Interviewer: The target is GrpE, a co-chaperone, from the DPANN group of archaea. Its sequence is: MEESTEPKEEQKSKEQEYLDQLQRLQADFINYRSRVDKEKLNTIDLTKDNLLRKFLEVKDNFERIPEMDKGVEMIYNQLSKVFEQEGVQEIIDMNYNPEMHEAIATAEGPENTIIEVTRKGYRRNGKVLRPSQVILGKKNEKTA

The starting design is a 77-residue minibinder: SRKRRLRFIEDVERSLEEVRDYIHEEQRELARRDDDEVDDPELRGALRPTLDEYDPFEEKLLTSIEAIIRRLRKELR

The two are predicted to dock like this:
């Protein structure tokens, strides 16, 4: 007695069809979870960058203190360690690159050479957290 | 001079307090938005444990800020 009206080998029973749907849903859920986890990590990282960028202003103010004594220097080193632990690195490249340096002024000197770093720039996780602010050299031609 | 140095140290302390206040304000904003989006207290409790998987960076940063402020105030005395 044959109960099914469907071809035996090439047709799925209703139970097998539900199993296939469940397996497909399971795969979709795993992929969705992976995507959500990745987006959450990116959001956390962007939030850290924003806070660290604000915290860099404190570091700037520290660096304005003239003649740090030992006590103040130890506090500054404690602050600097916070940035180091988060992977914040100073931009030390002195070859002008508009992705890493923001020119805020010019001064007499060799063309497109960084004359002075007026505010330190920093990188984190291979990205520029904030560019260095620099004064660029510009040759002032006296001959018209 | 000593007066000029103390002024710069005071500026640093003030900027640290501003960052601390900024973090606290962001934390209050996040808490307020969570409450507005989830009115059911039972559901809100269930969602909050999921969000507790955040990196504790803000709490560690606040701890460091408070320690630094405390040490700076000693330098100002």

How does it sit on the target?

Designer: All structures and outcomes here come from computation, not experiment. Two binder helices cover a hydrophobic strip. In the first, Val12, Leu16, Val19 and Ile23 run along target Phe62, Val58, Phe55 and Leu51, while Arg5 forms a salt bridge with target Asp69. The second adds Phe57, Leu61, Ile65, Ile68 and Leu72. This is our template until a mutant outranks it.

Interviewer: What does p.Arg5His do to the strength of the complex?

Designer: It is predicted to weaken it greatly. No reliable binding arrangement emerges. Histidine is shorter than arginine and mostly uncharged, so it probably cannot replace the bridge to target Asp69.

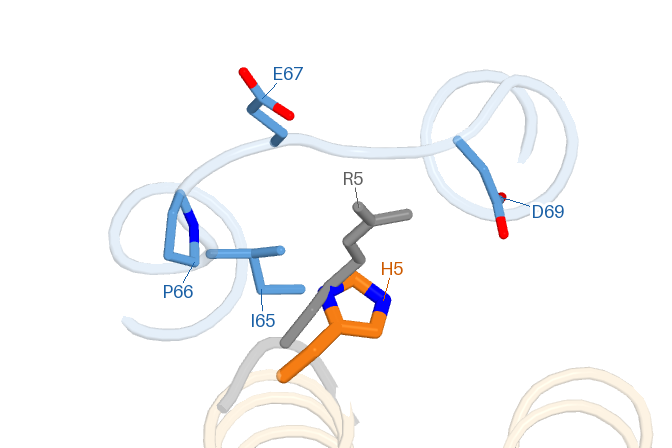
Binder p.Arg5His, with the old side chain gray, the new one orange, and target Ile65, Pro66, Glu67 and Asp69 blue. Only one of the repeated predictions is pictured each time, with dashes for its possible hydrogen bonds; the text follows the consensus of the predictions, so the two can differ.

Interviewer: True or false: p.Arg4Glu, p.Ile23Tyr and p.Glu58Gln together would cost some binding.

Designer: True, the predicted loss is large. Binder Ile23 rests on target Leu51, while Arg4 and Glu58 contribute little contact. Tyrosine might crowd that spot, but the mutant cannot be placed with confidence, and no mutation is isolated.

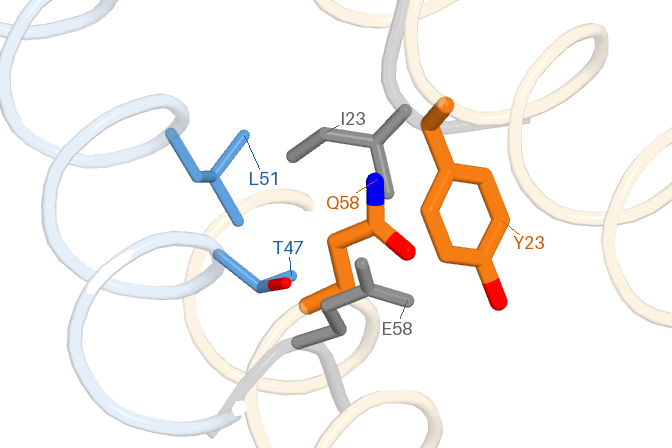
Binder p.Glu58Gln and p.Ile23Tyr near target Thr47 and Leu51.

Interviewer: Is p.Arg5Gly better, worse or the same as the template?

Designer: Far worse in the prediction, with no dependable placement. Glycine has no side chain to offer target Asp69 and can also loosen a helix. Alongside histidine, it suggests that arginine helps anchor this end.

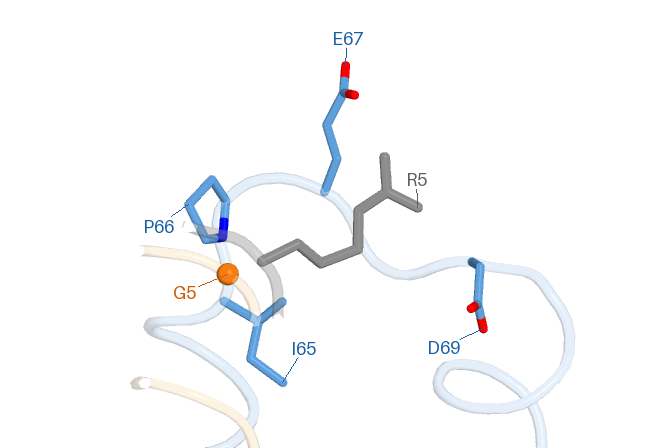
Binder p.Arg5Gly beside target Ile65, Pro66, Glu67 and Asp69.

Interviewer: What is the expected outcome of p.Phe57Leu, p.Leu61Ala and p.Arg71Leu?

Designer: Likely much impaired, with the docking uncertain. In the template, Phe57 lies against target Lys48, Leu51, Leu52 and Glu86, Leu61 meets target Phe55, and Arg71 hydrogen-bonds to target Gln78. The smaller side chains plausibly leave gaps, and leucine cannot supply that hydrogen bond.

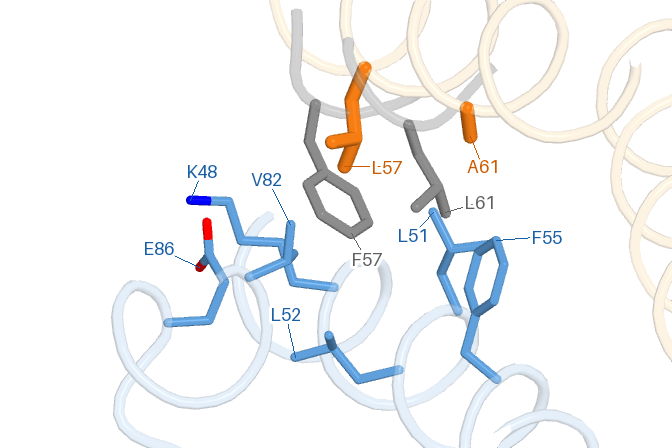
Binder p.Phe57Leu and p.Leu61Ala among target Lys48, Leu51, Leu52 and Phe55.

Interviewer: Is binding worse or better with p.Arg5Lys, p.Val19Tyr and p.Ile23Phe?

Designer: Worse, as modelled, and the binder sits elsewhere. Lys5 pairs with target Glu15 instead of Asp69, Tyr19 leaves target Phe55 for Phe29 and Arg33, and Phe23 has no steady partner. The two new rings may fit the original strip poorly.

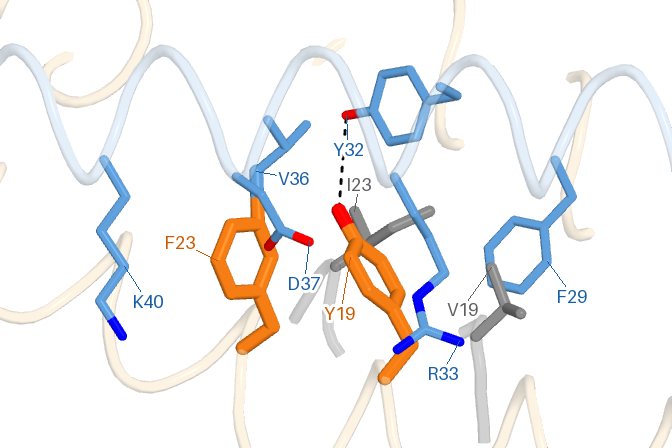
Binder p.Val19Tyr and p.Ile23Phe near target Phe29, Tyr32 and Arg33, with the old binder laid onto the new pose.

Interviewer: Is p.Leu43Met an upgrade?

Designer: Yes, a predicted upgrade, and it becomes the template. Methionine is more flexible than leucine, but neither holds a steady target contact at this second-helix position, so the contacts do not explain the gain.

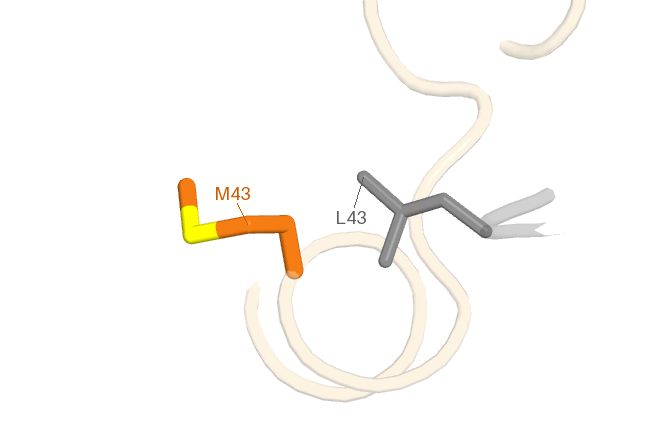
Binder p.Leu43Met, with the old binder laid onto the new pose and no target residue close enough to draw.

Interviewer: How does p.Leu72Arg affect the complex?

Designer: It weakens it sharply in the prediction, leaving no trustworthy pose. Binder Leu72 nestles against target Phe62 and Ile75, an oily patch that probably accommodates a charge poorly.

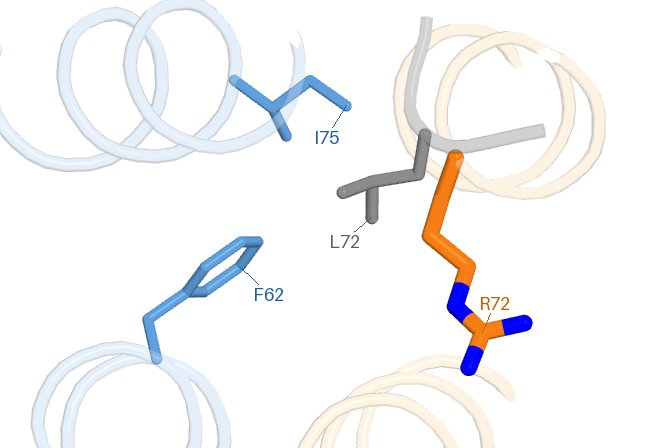
Binder p.Leu72Arg beside target Phe62 and Ile75.

Interviewer: True or false: p.Tyr22Ile, p.Ile65Tyr and p.Arg71Phe would sacrifice some binding.

Designer: True, a great deal of predicted binding. The template's Tyr22 covers target Leu51 and Lys54, its Ile65 touches target Phe55, and its Arg71 bonds to target Gln78. Reshaped packing and a missing hydrogen bond could both matter, but the new contacts are uncertain.

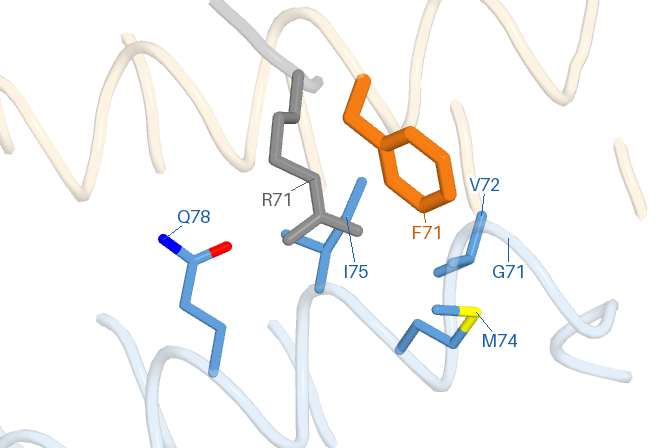
Binder p.Arg71Phe near target Met74, Ile75 and Gln78, with the mutant laid onto the earlier pose.

Interviewer: Does p.Glu75Ser come out better, worse or the same?

Designer: Far worse, computationally. Binder Glu75 is close to the like charge of target Asp69, so removing it might seem helpful. But it also lies against target Gly71 and Val72, whereas serine only grazes Val72. The lost packing may outweigh any relief from repulsion.

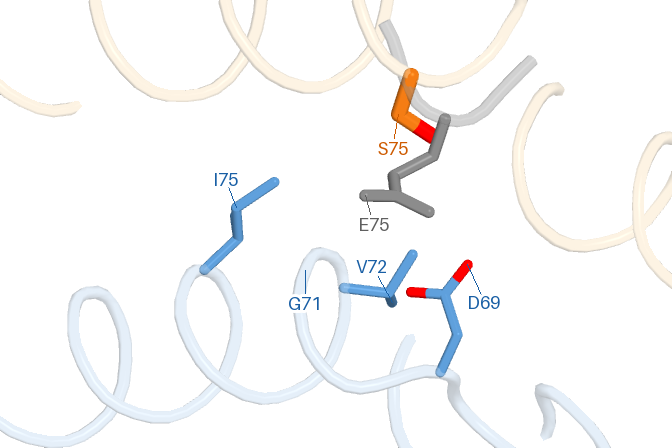
Binder p.Glu75Ser beside target Asp69, Gly71, Val72 and Ile75.

Interviewer: What should we expect from p.Arg5Asn, p.Thr50Phe and p.Phe57Lys?

Designer: Severely impaired binding, with no convincing modelled arrangement. Asparagine lacks the charge for target Asp69, phenylalanine adds bulk where Thr50 meets target Ile44, and lysine replaces a ring lying on target Leu51 and Leu52. Any of these could contribute.

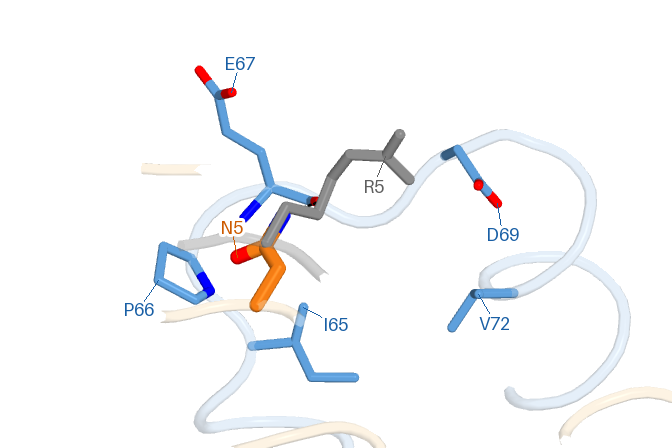
Binder p.Arg5Asn near target Ile65, Glu67 and Asp69.

Interviewer: Does binding fall or rise with p.Val19Ala, p.Leu61Phe and p.Leu72Arg?

Designer: It is predicted to fall steeply, and the placement is unresolved. Binder Val19 and Leu61 both touch target Phe55, and one shrinks as the other grows. Arg72 is already damaging alone on this template, and its companions do not rescue it.

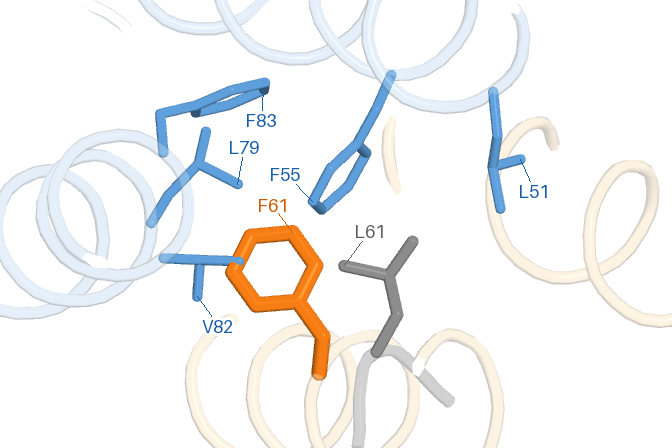
Binder p.Leu61Phe near target Leu51, Phe55 and Leu79, with the mutant laid onto the earlier pose.

Interviewer: Do p.Phe8Gly, p.Asp11Asn and p.Glu53Trp make an upgrade?

Designer: Yes, by prediction, and all three join Met43 in the template. Gly8 gives up phenylalanine's packing on target Arg64, Ile65 and Pro66. Asn11 settles against target Asn61 with a backbone hydrogen bond, where aspartate only brushes it. Position 53 moves from target Ile44 to Val82, a nonpolar partner suited to tryptophan. The whole binder shifts, bringing Met43 onto target Lys40. No single mutation can take the credit.

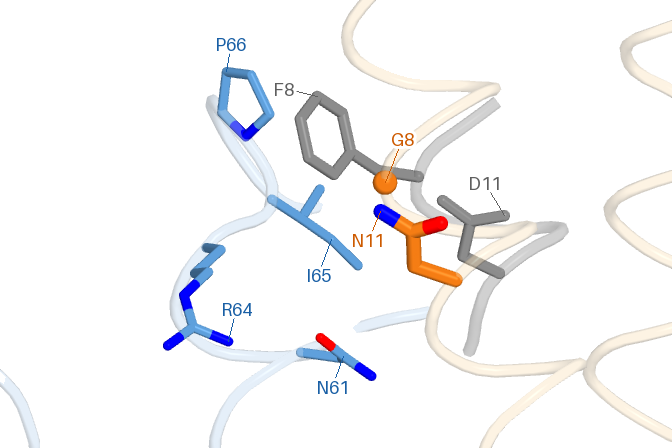
Binder p.Phe8Gly and p.Asp11Asn beside target Asn61, Arg64, Ile65 and Pro66.

Interviewer: What do p.Asp40Asn, p.Leu61Phe and p.Leu72Arg do to the complex?

Designer: They greatly weaken it, as computed. Asn40, in a binder loop, gains a hydrogen bond to target Tyr32. Arg72 bridges to target Asp69, whereas Leu72 has no steady contact in this template. Phe61 trades target Ile75 for Phe55 and Val82. Packing elsewhere on target Val72, Thr43 and Ile44 is lost, perhaps outweighing the new bonds.

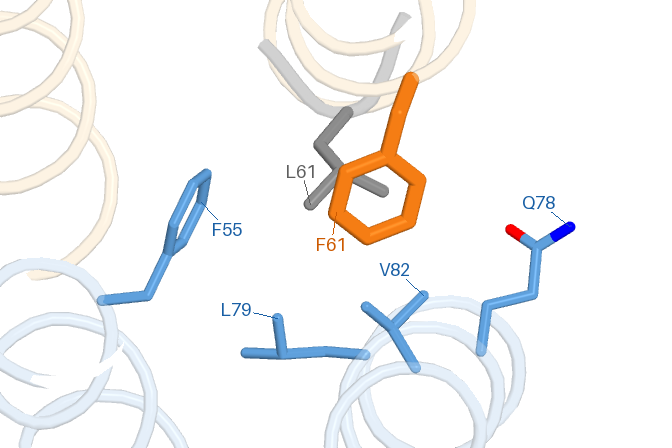
Binder p.Leu61Phe among target Phe55, Gln78, Leu79 and Val82, with the old binder laid onto the new pose.

Interviewer: True or false: p.Ile9Asn, p.Tyr22His and p.Ile65Met would reduce binding.

Designer: True, the expected reduction is large. Polar Asn9 only skims target Ile65 and Val72, which isoleucine covers. His22 keeps target Lys54 but loses Asn50 and Leu51. Binder Met65 moves from target Phe62 and Ile75 to Phe55 as the pose shifts. Thinner hydrophobic coverage is a plausible cause.

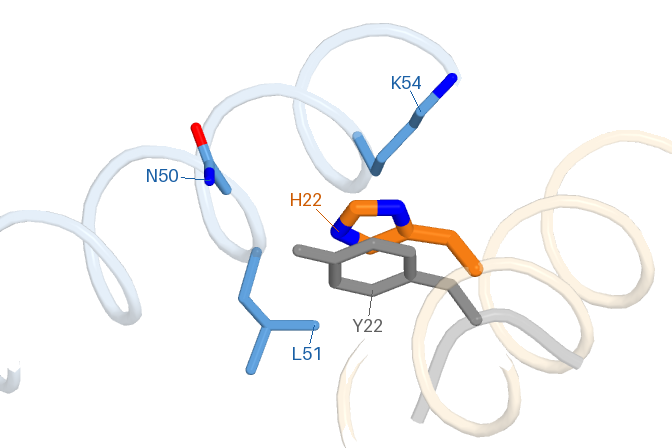
Binder p.Tyr22His beside target Asn50, Leu51 and Lys54.

Interviewer: Is the mutant with p.Arg5Lys, p.Phe57Tyr and p.Ile68Phe better, worse or the same?

Designer: Far worse in the model, with a shifted pose. Lys5 pairs with target Asp69, whereas this template's Arg5 holds target Glu67 by both side chain and backbone. Phe68 moves from target Gly71 and Val72 to Ile75. Tyr57 loses target Phe55, Leu79 and Val82, possibly because its hydroxyl is costly to bury there.

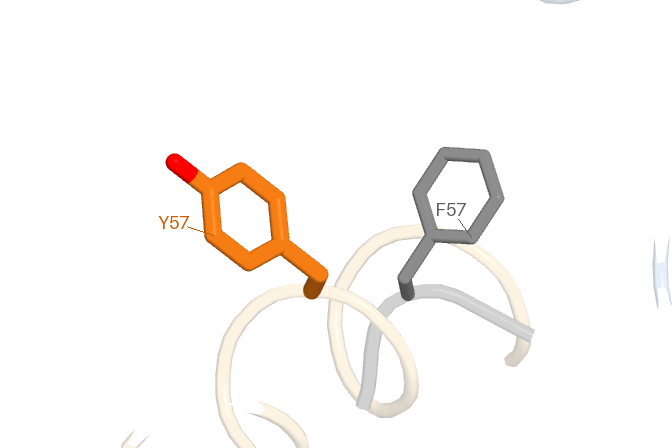
Binder p.Phe57Tyr, with the old binder laid onto the new pose and no target residue near enough to draw.

Interviewer: What is the forecast for p.Ala46Ser, p.Phe57Met and p.Glu58Arg?

Designer: Likely heavily impaired. As the binder shifts, Ser46 loses target Ile44 and scarcely reaches Lys40. Met57 only grazes target Leu51, and Arg58 loses glutamate's contact with target Phe55. Together they appear to loosen the second helix's packing.

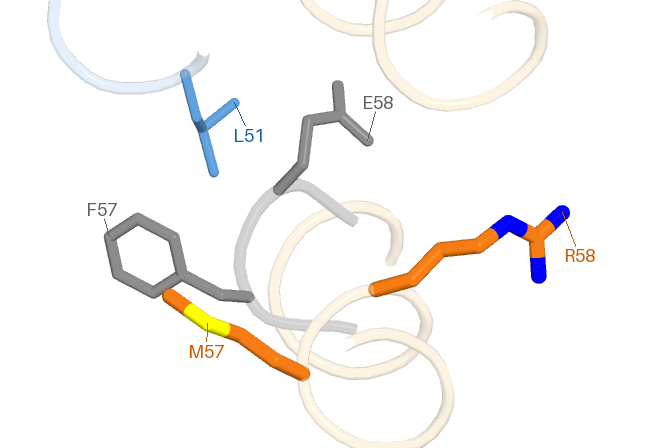
Binder p.Phe57Met and p.Glu58Arg near target Leu51, with the old binder laid onto the new pose.

Interviewer: Is binding worse or better with p.Gly8Ala, p.Ile68Val and p.Arg77Ser?

Designer: Much worse, the prediction says. Ala8 gains packing on target Ile65, Val68 keeps target Val72 and swaps Gly71 for Ile75, and position 77 has no steady contact either way. These modest changes hardly explain the drop, though binder Ile9 and Met43 also lose contacts.

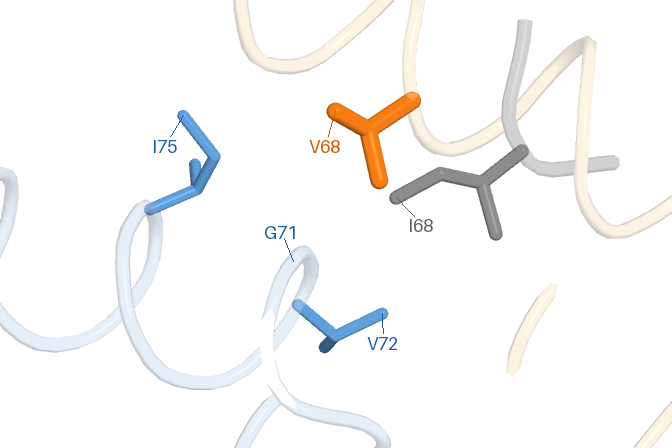
Binder p.Ile68Val beside target Gly71, Val72 and Ile75.

Interviewer: Are p.Arg4Glu, p.Gly8Arg and p.Glu58Ser an upgrade?

Designer: No, a large predicted downgrade, with the pose displaced. Glu4 retains little of arginine's contact with target Pro66, and Ser58 loses target Phe55. Arg8 reaches target Arg64, Ile65 and Pro66, but brings two positive charges together, which may offset that packing.

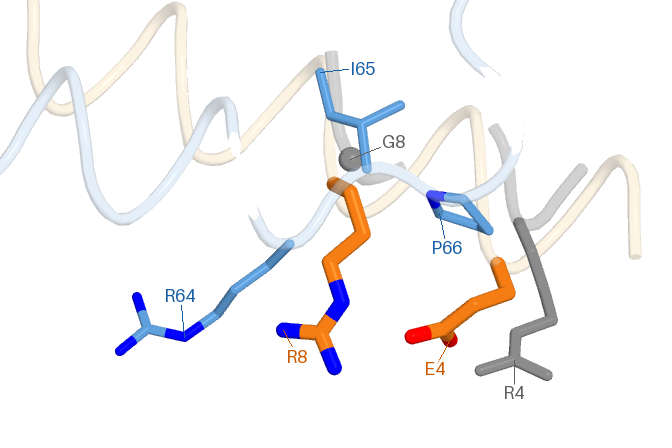
Binder p.Gly8Arg and p.Arg4Glu near target Arg64, Ile65 and Pro66.

Interviewer: Which design is best overall?

Designer: The one carrying p.Phe8Gly, p.Asp11Asn, p.Leu43Met and p.Glu53Trp. It is predicted to bind far better than the start, with a confidently modelled interface. Its sequence is: SRKRRLRGIENVERSLEEVRDYIHEEQRELARRDDDEVDDPEMRGALRPTLDWYDPFEEKLLTSIEAIIRRLRKELR

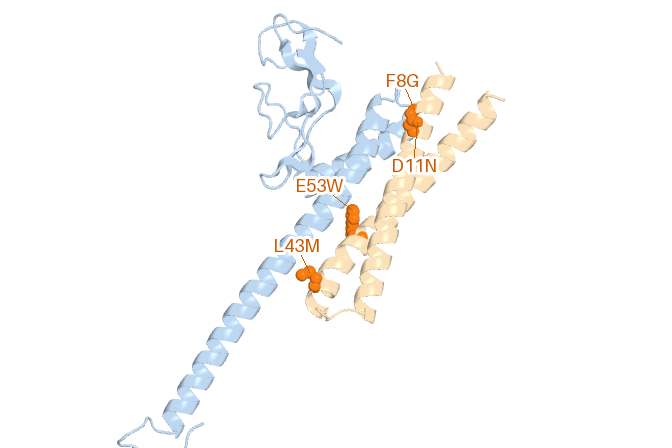
The final complex, with the target pale blue, the binder pale orange, and side chains that differ from the start as orange spheres.

Interviewer: What does this target want from a binder?

Designer: The predictions favor continuous nonpolar coverage of target Leu51, Phe55, Val58, Phe62, Val72, Ile75, Leu79 and Val82. The binder's first helix supplies aliphatic Ile9, Val12, Leu16, Val19 and Ile23, plus the ring of Tyr22. Its second supplies aromatic Trp53, Tyr54 and Phe57, then aliphatic Leu61, Ile65 and Ile68. Binder Met43, Ala46 and Leu47 extend the interface to target Lys40, Thr43 and Ile44.

At the edge, they favor binder Arg5 facing the target's acidic loop, and small polar residues at binder positions 11 and 15 meeting target Asn61. Binder Gly8, Asn11 and Trp53 are supported only as a set.

Single mutations on the earlier templates argue against histidine or glycine at binder position 5, arginine at 72 and serine at 75. Every mutant replacing Phe57 also fares far worse, though always with other changes. Above all, the predictions disfavor gaining a local bond while giving up packing across the rest of the interface.